# Side-chain substitutions in a minibinder designed against YqfC

Target, sporulation protein YqfC from Sulfobacillus thermosulfidooxidans: MKRGKNLTRVAQWLEIPPEVLVNVPRIEVVGHLQFRVENHRGLQKYGPEHIVLRLAEGYLVVRGKDLVIGWIDRGEILVTGQVHSLVFQEGQR

Starting binder, 66 residues: MPSLEESLAEVRAQLAEFREMFEGFMDYVDEHPEELSEEEVEEQLDGFYDMWNELMRRYRAYLRQQ

Here is the predicted structure of the unmutated complex.
């Protein structure tokens, strides 16, 4: 009885609903050589100097040089090249 | 029979044509947000992703032969 209630309290103490974690983009950057994004909502635009990804909220704008999409699917993208900046933006023009 | 140089040029052209087609589709989605559901857009994007991944696989294979 006590153990079941403690698990519920731990989840509330963490203050993060589990479903939020599956919708949050996770970004891994290895120096200026590559980046990987998980939980994106689709490729919006790409080219050698910029990549724009849709997110659950807003967009991720990546600027760089010689950017190449090495792999992409519904939930993951891997990009190689010289990464200069990654910026979260609310709207895309 | 195509040379390695000709095969690389062909894949580069295919990647450029794919980029143009992708950009046109995304422009259409942006200009007509009521025409396609999110699921319909995701299905089309899955097709683009599969094609891109295959083109990149071929491109890298040719580059290793240089």
């Amino acid at each position: 009885m006590k153990r079941g209630k403690n698990l519920t309290r731990v989840a509330q103490w963490l203050e993060i609903p589990p479903e939020v974690l599956v919708n949050v983009p996770r970004i891994e950057v290895v120096g200026h050589l590559q980046f990987r994004v998980e939980n994106h909502r689709g490729l919006q635009k790409y080219g050698p100097e910029h990549i724009v990804l849709r997110l659950a909220e807003g967009y991720l704008v990546v600027r760089g040089k010689d950017l190449v999409i090495g792999w992409i699917d519904r939930g993951e993208i891997l990009v190689t090249g010289q990464v200069h900046s990654l910026v979260f933006q609310e709207g895309q023009r | 029979m195509p040379s390695l140089e000709e095969s690389l040029a062909e894949v580069r052209a295919q990647l450029a044509e794919f980029r143009e087609m992708f950009e046109g589709f995304m422009d259409y989605v942006d200009e007509h947000p009521e025409e396609l559901s999110e699921e319909e857009v995701e299905e089309q994007l899955d097709g683009f992703y599969d094609m891109w991944n295959e083109l990149m696989r071929r491109y890298r294979a040719y580059l290793r032969q240089q």

The site on the target consists mainly of strand residues Q44 to G47, R54 and V68 to D73, together with loop residues G42, L43, P48, R74 and R93. It offers hydrophobic side chains, exposed backbone groups and positive charge. In the starting design, binder helix 1 lies along target L43, Q44 and Y46, while helix 2 spans target V68 to R74 and also reaches L43 and Y46.

All structures and binding changes here are computed from models of the interface, not measured. Each step makes one substitution in the baseline, the best design up to that point, and is compared with it.

## 1. Y49→M

Y49→M, in binder helix 2, is predicted to be severely damaging. The tyrosine donates or accepts a hydrogen bond at the backbone of target L43 and rests against target I72, D73 and R74, linking the two main segments of the site. The methionine variant cannot be placed reliably on the target, so its contacts are unknown. A flexible side chain with neither ring nor hydroxyl probably cannot make the same link. The baseline keeps Y49.

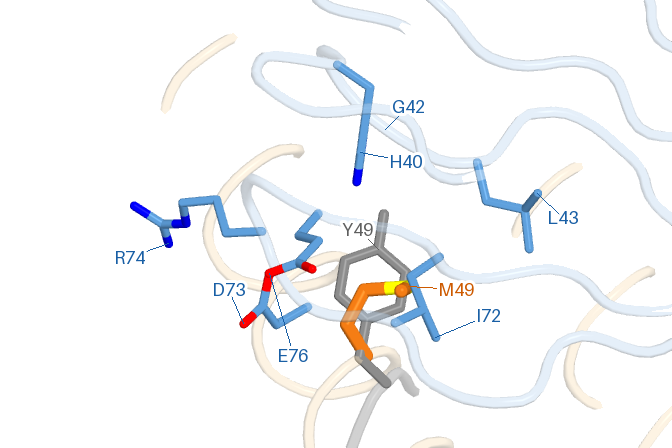
Y49→M overlaid on the baseline pose near target L43, I72, D73 and R74, with the old side chain in gray, the new one in orange and target residues in blue. These views use one predicted model apiece and draw its polar contacts as dashes; the discussion ignores those that don't recur across predictions.

## 2. F22→V

With F22→V in helix 1, the design scores far below the baseline. The phenylalanine ring covers target L43, Q44 and Y46, whereas the valine variant yields no dependable model of the complex. Valine is also hydrophobic, but it is much shorter and less suited to a helix, and it plausibly leaves this patch uncovered. F22 stays.

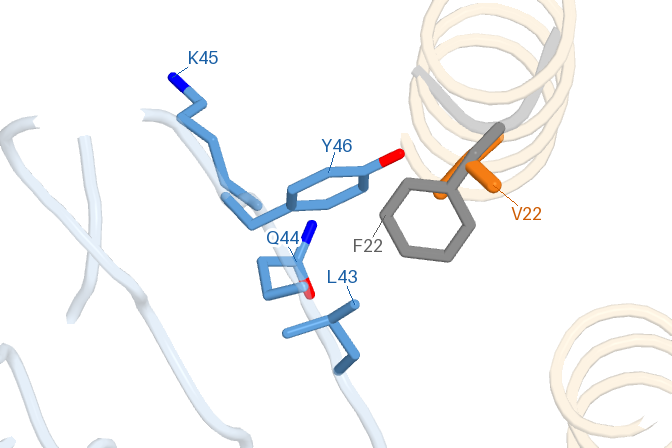
F22→V overlaid on the baseline pose, with target L43, Q44, K45 and Y46.

## 3. Y49→L

Y49→L makes the modelled interaction much weaker. As with methionine, the binding pose becomes uncertain, and nothing can be identified that replaces the tyrosine's contacts with target L43 and I72 to R74. Leucine favors helices and is strongly hydrophobic, so those properties alone appear insufficient here. The position seems to need the ring, the hydroxyl or both, and Y49 is retained.

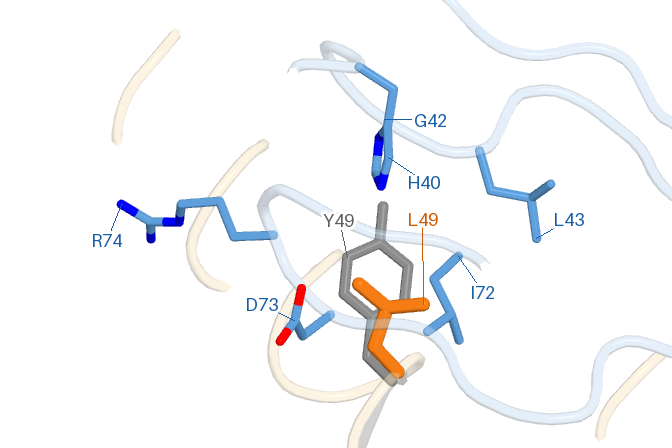
Y49→L overlaid on the baseline pose, with target G42, L43, I72, D73 and R74.

## 4. L15→V

The helix 1 substitution L15→V scores below the baseline. Leucine only grazes target Y46, and valine makes no consistent contact with the target. Elsewhere, binder F18 comes against target Y46 while binder M56 leaves target V68. These changes on both helices suggest that the shorter, β-branched residue alters how the binder sits. The substitution is dropped.

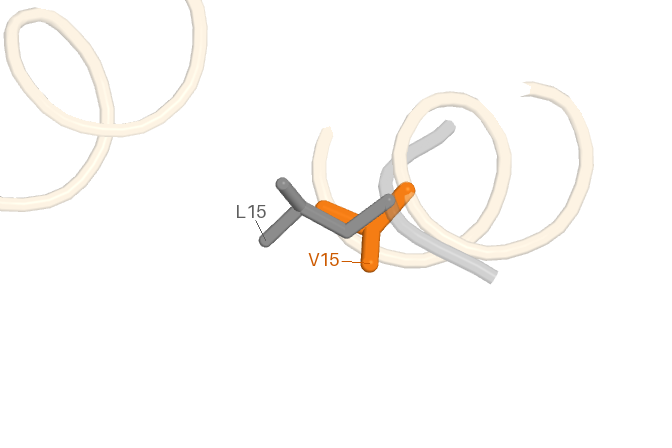
L15→V, with no target residue near enough to be drawn.

## 5. R19→I

R19→I, one turn along helix 1, is predicted to be damaging. Both side chains lie against target Y46, but with isoleucine present, binder F22 no longer does. Arginine can lay its long chain and flat, charged end along an aromatic ring, and a short, branched residue may fit that surface less well. The baseline keeps R19.

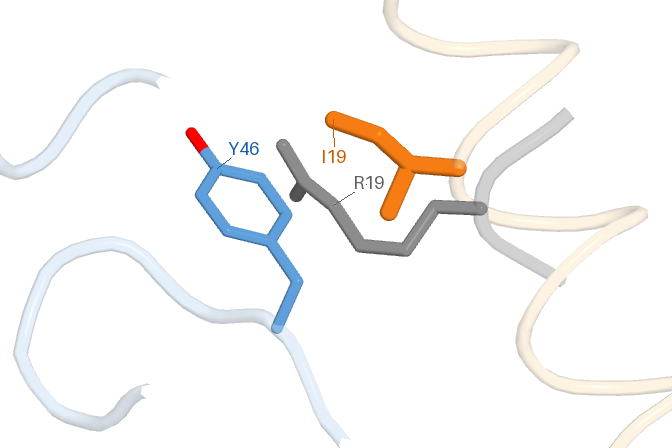
R19→I beside target Y46.

## 6. V41→L

The modelled interaction gets much weaker with V41→L in helix 2. Valine makes only marginal contact with target R54, yet the leucine variant has no reliable pose. So small a contact does not explain so large an effect. The binder retains V41.

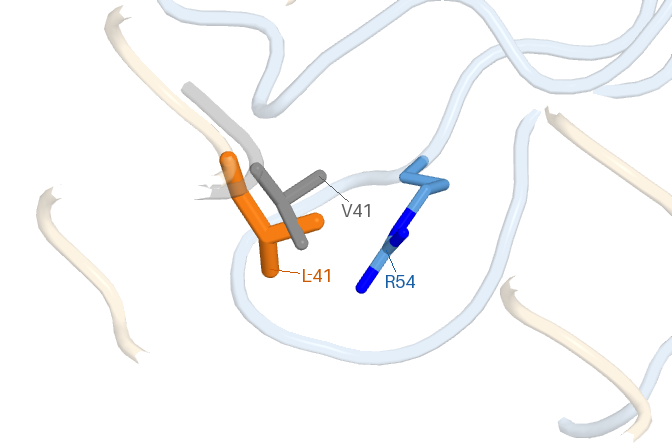
V41→L overlaid on the baseline pose, with target R54.

## 7. N53→F

N53→F, in helix 2, scores far below the baseline. Asparagine sits against target W71 and hydrogen-bonds to the backbone of target I72; with phenylalanine, the binder's placement is unresolved. A small amide suits an exposed strand backbone, and a bulky ring probably fits poorly there, even with a tryptophan nearby to stack on. N53 stays.

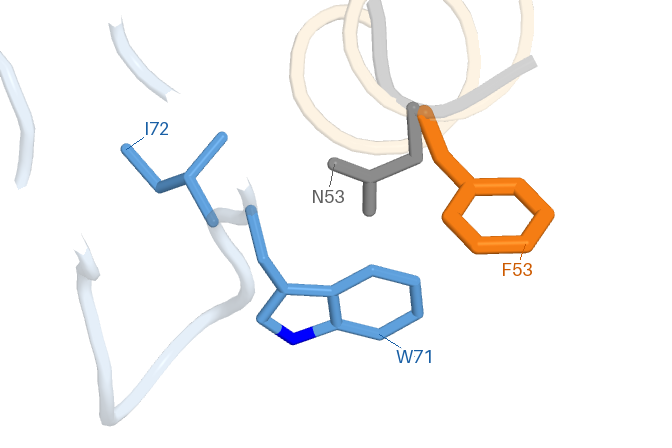
N53→F overlaid on the baseline pose, with target W71 and I72.

## 8. L45→Q

L45→Q, also in helix 2, is predicted to be advantageous. Leucine merely brushes target G42 and L43, while glutamine forms a hydrogen bond to the L43 backbone. Binder F22 loses its contact with target Q44, but the balance is favorable. The likely reason is that this loop presents backbone polar groups, which an amide can pair with and a hydrocarbon cannot. Q45 is carried into the new baseline.

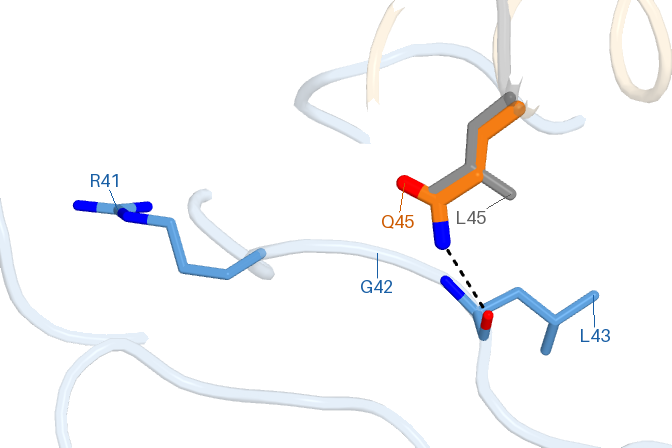
L45→Q beside target R41, G42 and L43.

## 9. E23→N

The modelled interaction gets stronger with E23→N in helix 1. Glutamate lies against target K45 without forming a salt bridge. Asparagine keeps that contact and adds a hydrogen bond to the backbone of target Y46, and binder F48 also comes against target L43. A short amide that can both donate and accept hydrogen bonds appears to suit this strand better than a longer acid. N23 joins Q45 in the baseline.

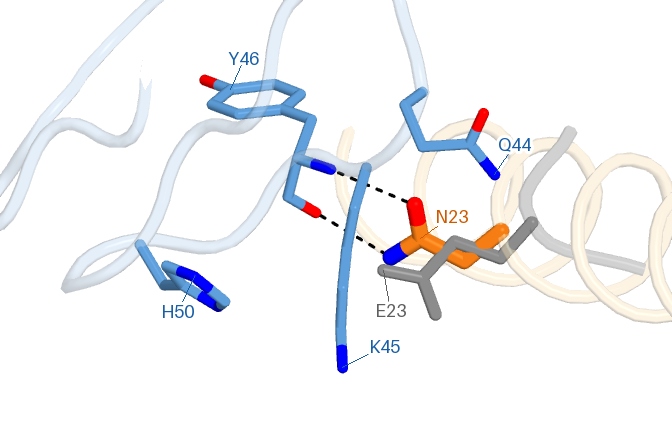
E23→N beside target Q44, K45, Y46 and H50.

## 10. N23→Y

At the same position, N23→Y scores far below the baseline. Tyrosine preserves the contact with target K45 and the hydrogen bond to the target Y46 backbone, and it adds packing against Y46. The losses lie elsewhere: binder M26 leaves target Q44, binder Q45 loses its hydrogen bond to target L43, and binder Y49 no longer presses on L43. The larger ring probably displaces the binder enough to outweigh its local gain. N23 is kept.

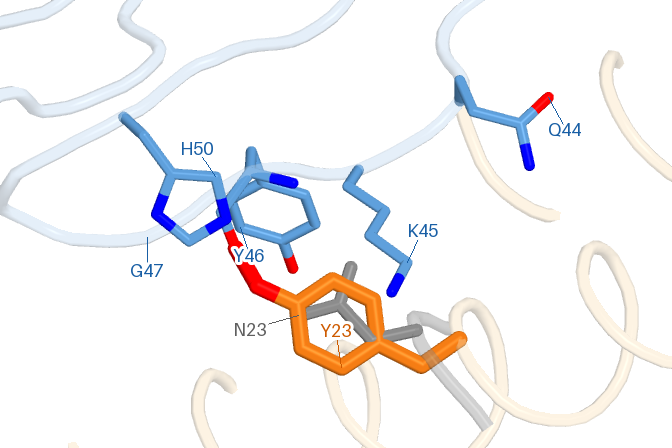
N23→Y beside target Q44, K45, Y46, G47 and H50.

## 11. N53→W

N53→W is predicted to be strongly damaging. Position 53 still contacts target W71 and hydrogen-bonds to the target I72 backbone, but its neighbor rearranges. Binder W52 gives up target Y46 and its hydrogen bond to the I69 backbone, shifting onto target G70 and I72. Binder F48 leaves target L43, while binder F18 picks up target Y46. Together with the phenylalanine result, this suggests too little room for an aromatic ring at position 53. The baseline retains asparagine.

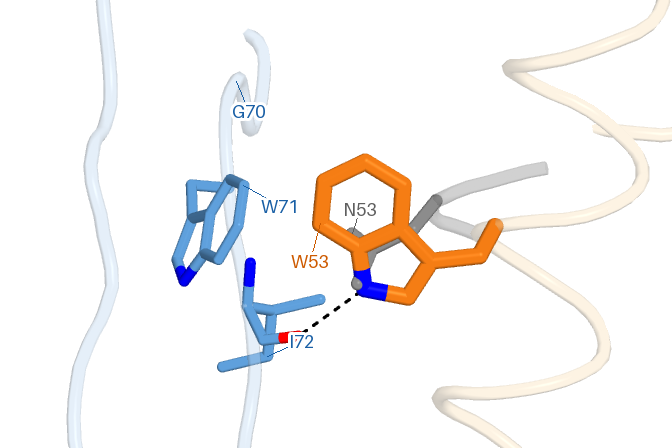
N53→W beside target G70, W71 and I72.

## 12. D46→E

D46→E, in helix 2, is predicted to be tolerated, scoring about level with the baseline. Both acids lie against target R74 and form a salt bridge with it. The flexible arginine can presumably accommodate the extra methylene group. With no clear gain, D46 stays.

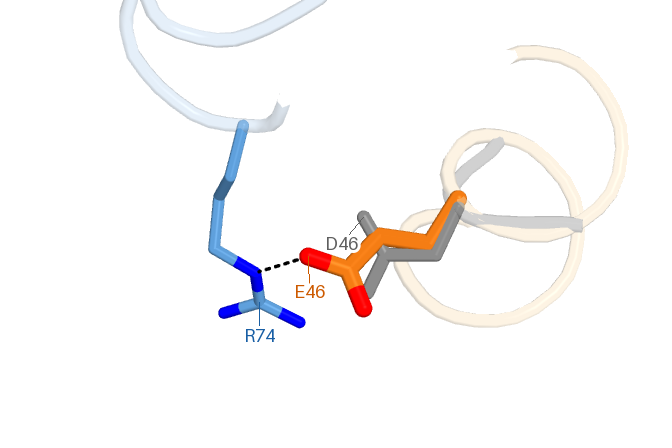
D46→E beside target R74.

## 13. F18→W

With F18→W in helix 1, the design scores above the baseline. Phenylalanine has no persistent target contact in the baseline, whereas tryptophan reaches both target L43 and Y46. Binder F48 loses its contact with L43 in the exchange. The larger indole seems to span a gap to this hydrophobic patch, so here added bulk has a surface to cover. W18 is carried forward with N23 and Q45.

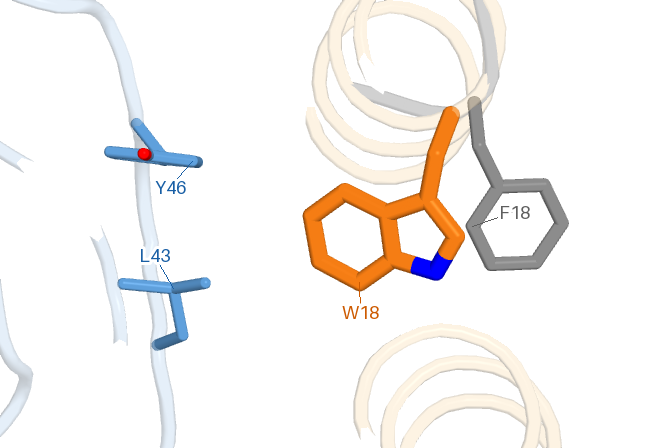
F18→W beside target L43 and Y46.

## 14. D46→N

D46→N leaves the modelled interaction essentially unchanged. The neutral amide gives up the salt bridge to target R74 and stays only just in contact with it, and binder D30 stops packing against target R93. Binder E42 still pairs with R74, and salt bridges exposed to water often contribute little, so the charge at position 46 appears dispensable. The substitution is not adopted.

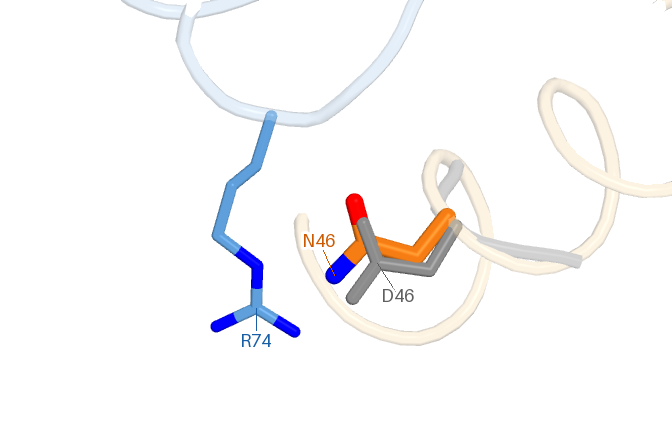
D46→N beside target R74.

## 15. M26→F

The modelled interaction gets weaker with M26→F in helix 1. Either residue lies against target Q44, and binder F22 regains contact with Q44 in the variant. However, binder D30 loses its hydrogen bond to Q44 and its salt bridge to target R54, and binder W18 leaves target L43. A rigid ring may crowd these neighbors where flexible methionine adapts to them. M26 is retained.

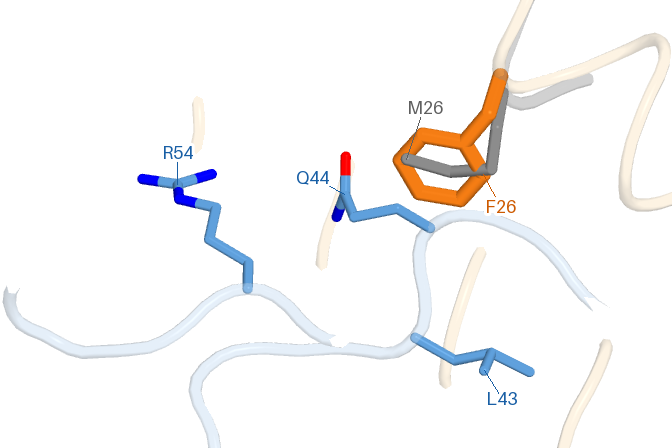
M26→F beside target L43, Q44 and R54.

## 16. D30→H

D30→H, in helix 1, is predicted to be tolerated, with no clear change either way. Aspartate hydrogen-bonds to target Q44, forms salt bridges with target R54 and R93, and lies against R93. Histidine loses the arginine contacts but keeps the hydrogen bond and also packs against Q44. Binder Y49 gains contact with target R74, while binder W18 loses target L43. Pairing with Q44 may matter more than charge here, or the gains may simply offset the losses. D30 stays.

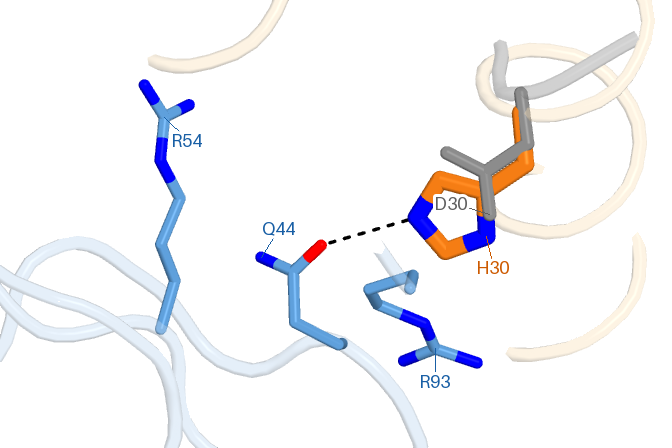
D30→H beside target Q44, R54 and R93.

## 17. D46→Y

D46→Y scores about the same as the baseline. The new binder tyrosine rests against target R74 in place of the salt bridge. Binder E42 also loses its salt bridge to R74, and binder D30 loses its packing and charge pairing with target R93. Contact between the ring and the arginine may compensate, but the similar results for aspartate, glutamate, asparagine and tyrosine more simply suggest a permissive position. The baseline keeps D46.

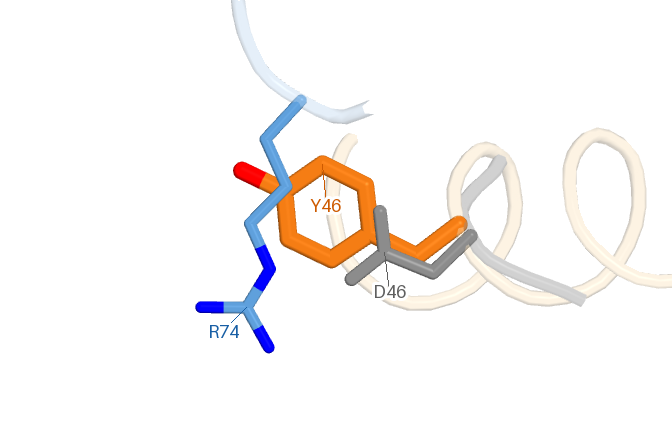
Binder D46→Y beside target R74.

## Final design

The best design is the one from step 13, which carries F18→W, E23→N and L45→Q. It scores far above the starting binder, and its interface is predicted with confidence.

Final binder: MPSLEESLAEVRAQLAEWREMFNGFMDYVDEHPEELSEEEVEEQQDGFYDMWNELMRRYRAYLRQQ

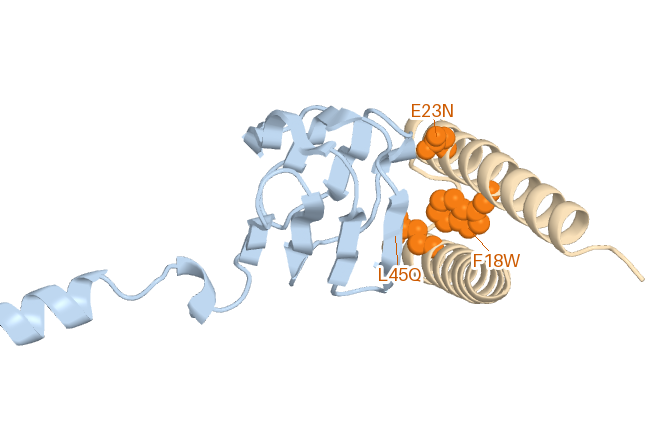
The whole final complex, with the target in pale blue, the binder in pale orange and the side chains that differ from the start as orange spheres.

## What the predictions favor at this site

The predictions favor large side chains over the hydrophobic patch formed by target L43 and Y46: tryptophan at binder position 18, arginine at 19 and phenylalanine at 22. Tyrosine at 49 links target L43 to I72 and D73, and neither aliphatic replacement stands in for it. Binder W52, M56 and R60 complete the interface along target V68 to G70, with W52 also on target Y46, although no step tests them directly.

Exposed target backbone is best met by amides: binder N23 for target Y46, Q45 for target L43 and N53 for target I72. Charge pairing with the target's arginines appears less important. Binder position 46 accepts acidic, amide or aromatic residues, and position 30 accepts histidine, which preserves the hydrogen bond to target Q44.

The models disfavor aromatic rings at binder positions 23, 26 and 53, shorter β-branched residues at 15, 19 and 22, and leucine in place of V41. Extra bulk is predicted to help where it reaches hydrophobic target surface, as at position 18, and to harm where it disturbs neighboring hydrogen bonds, even when the substituted position keeps its own contacts.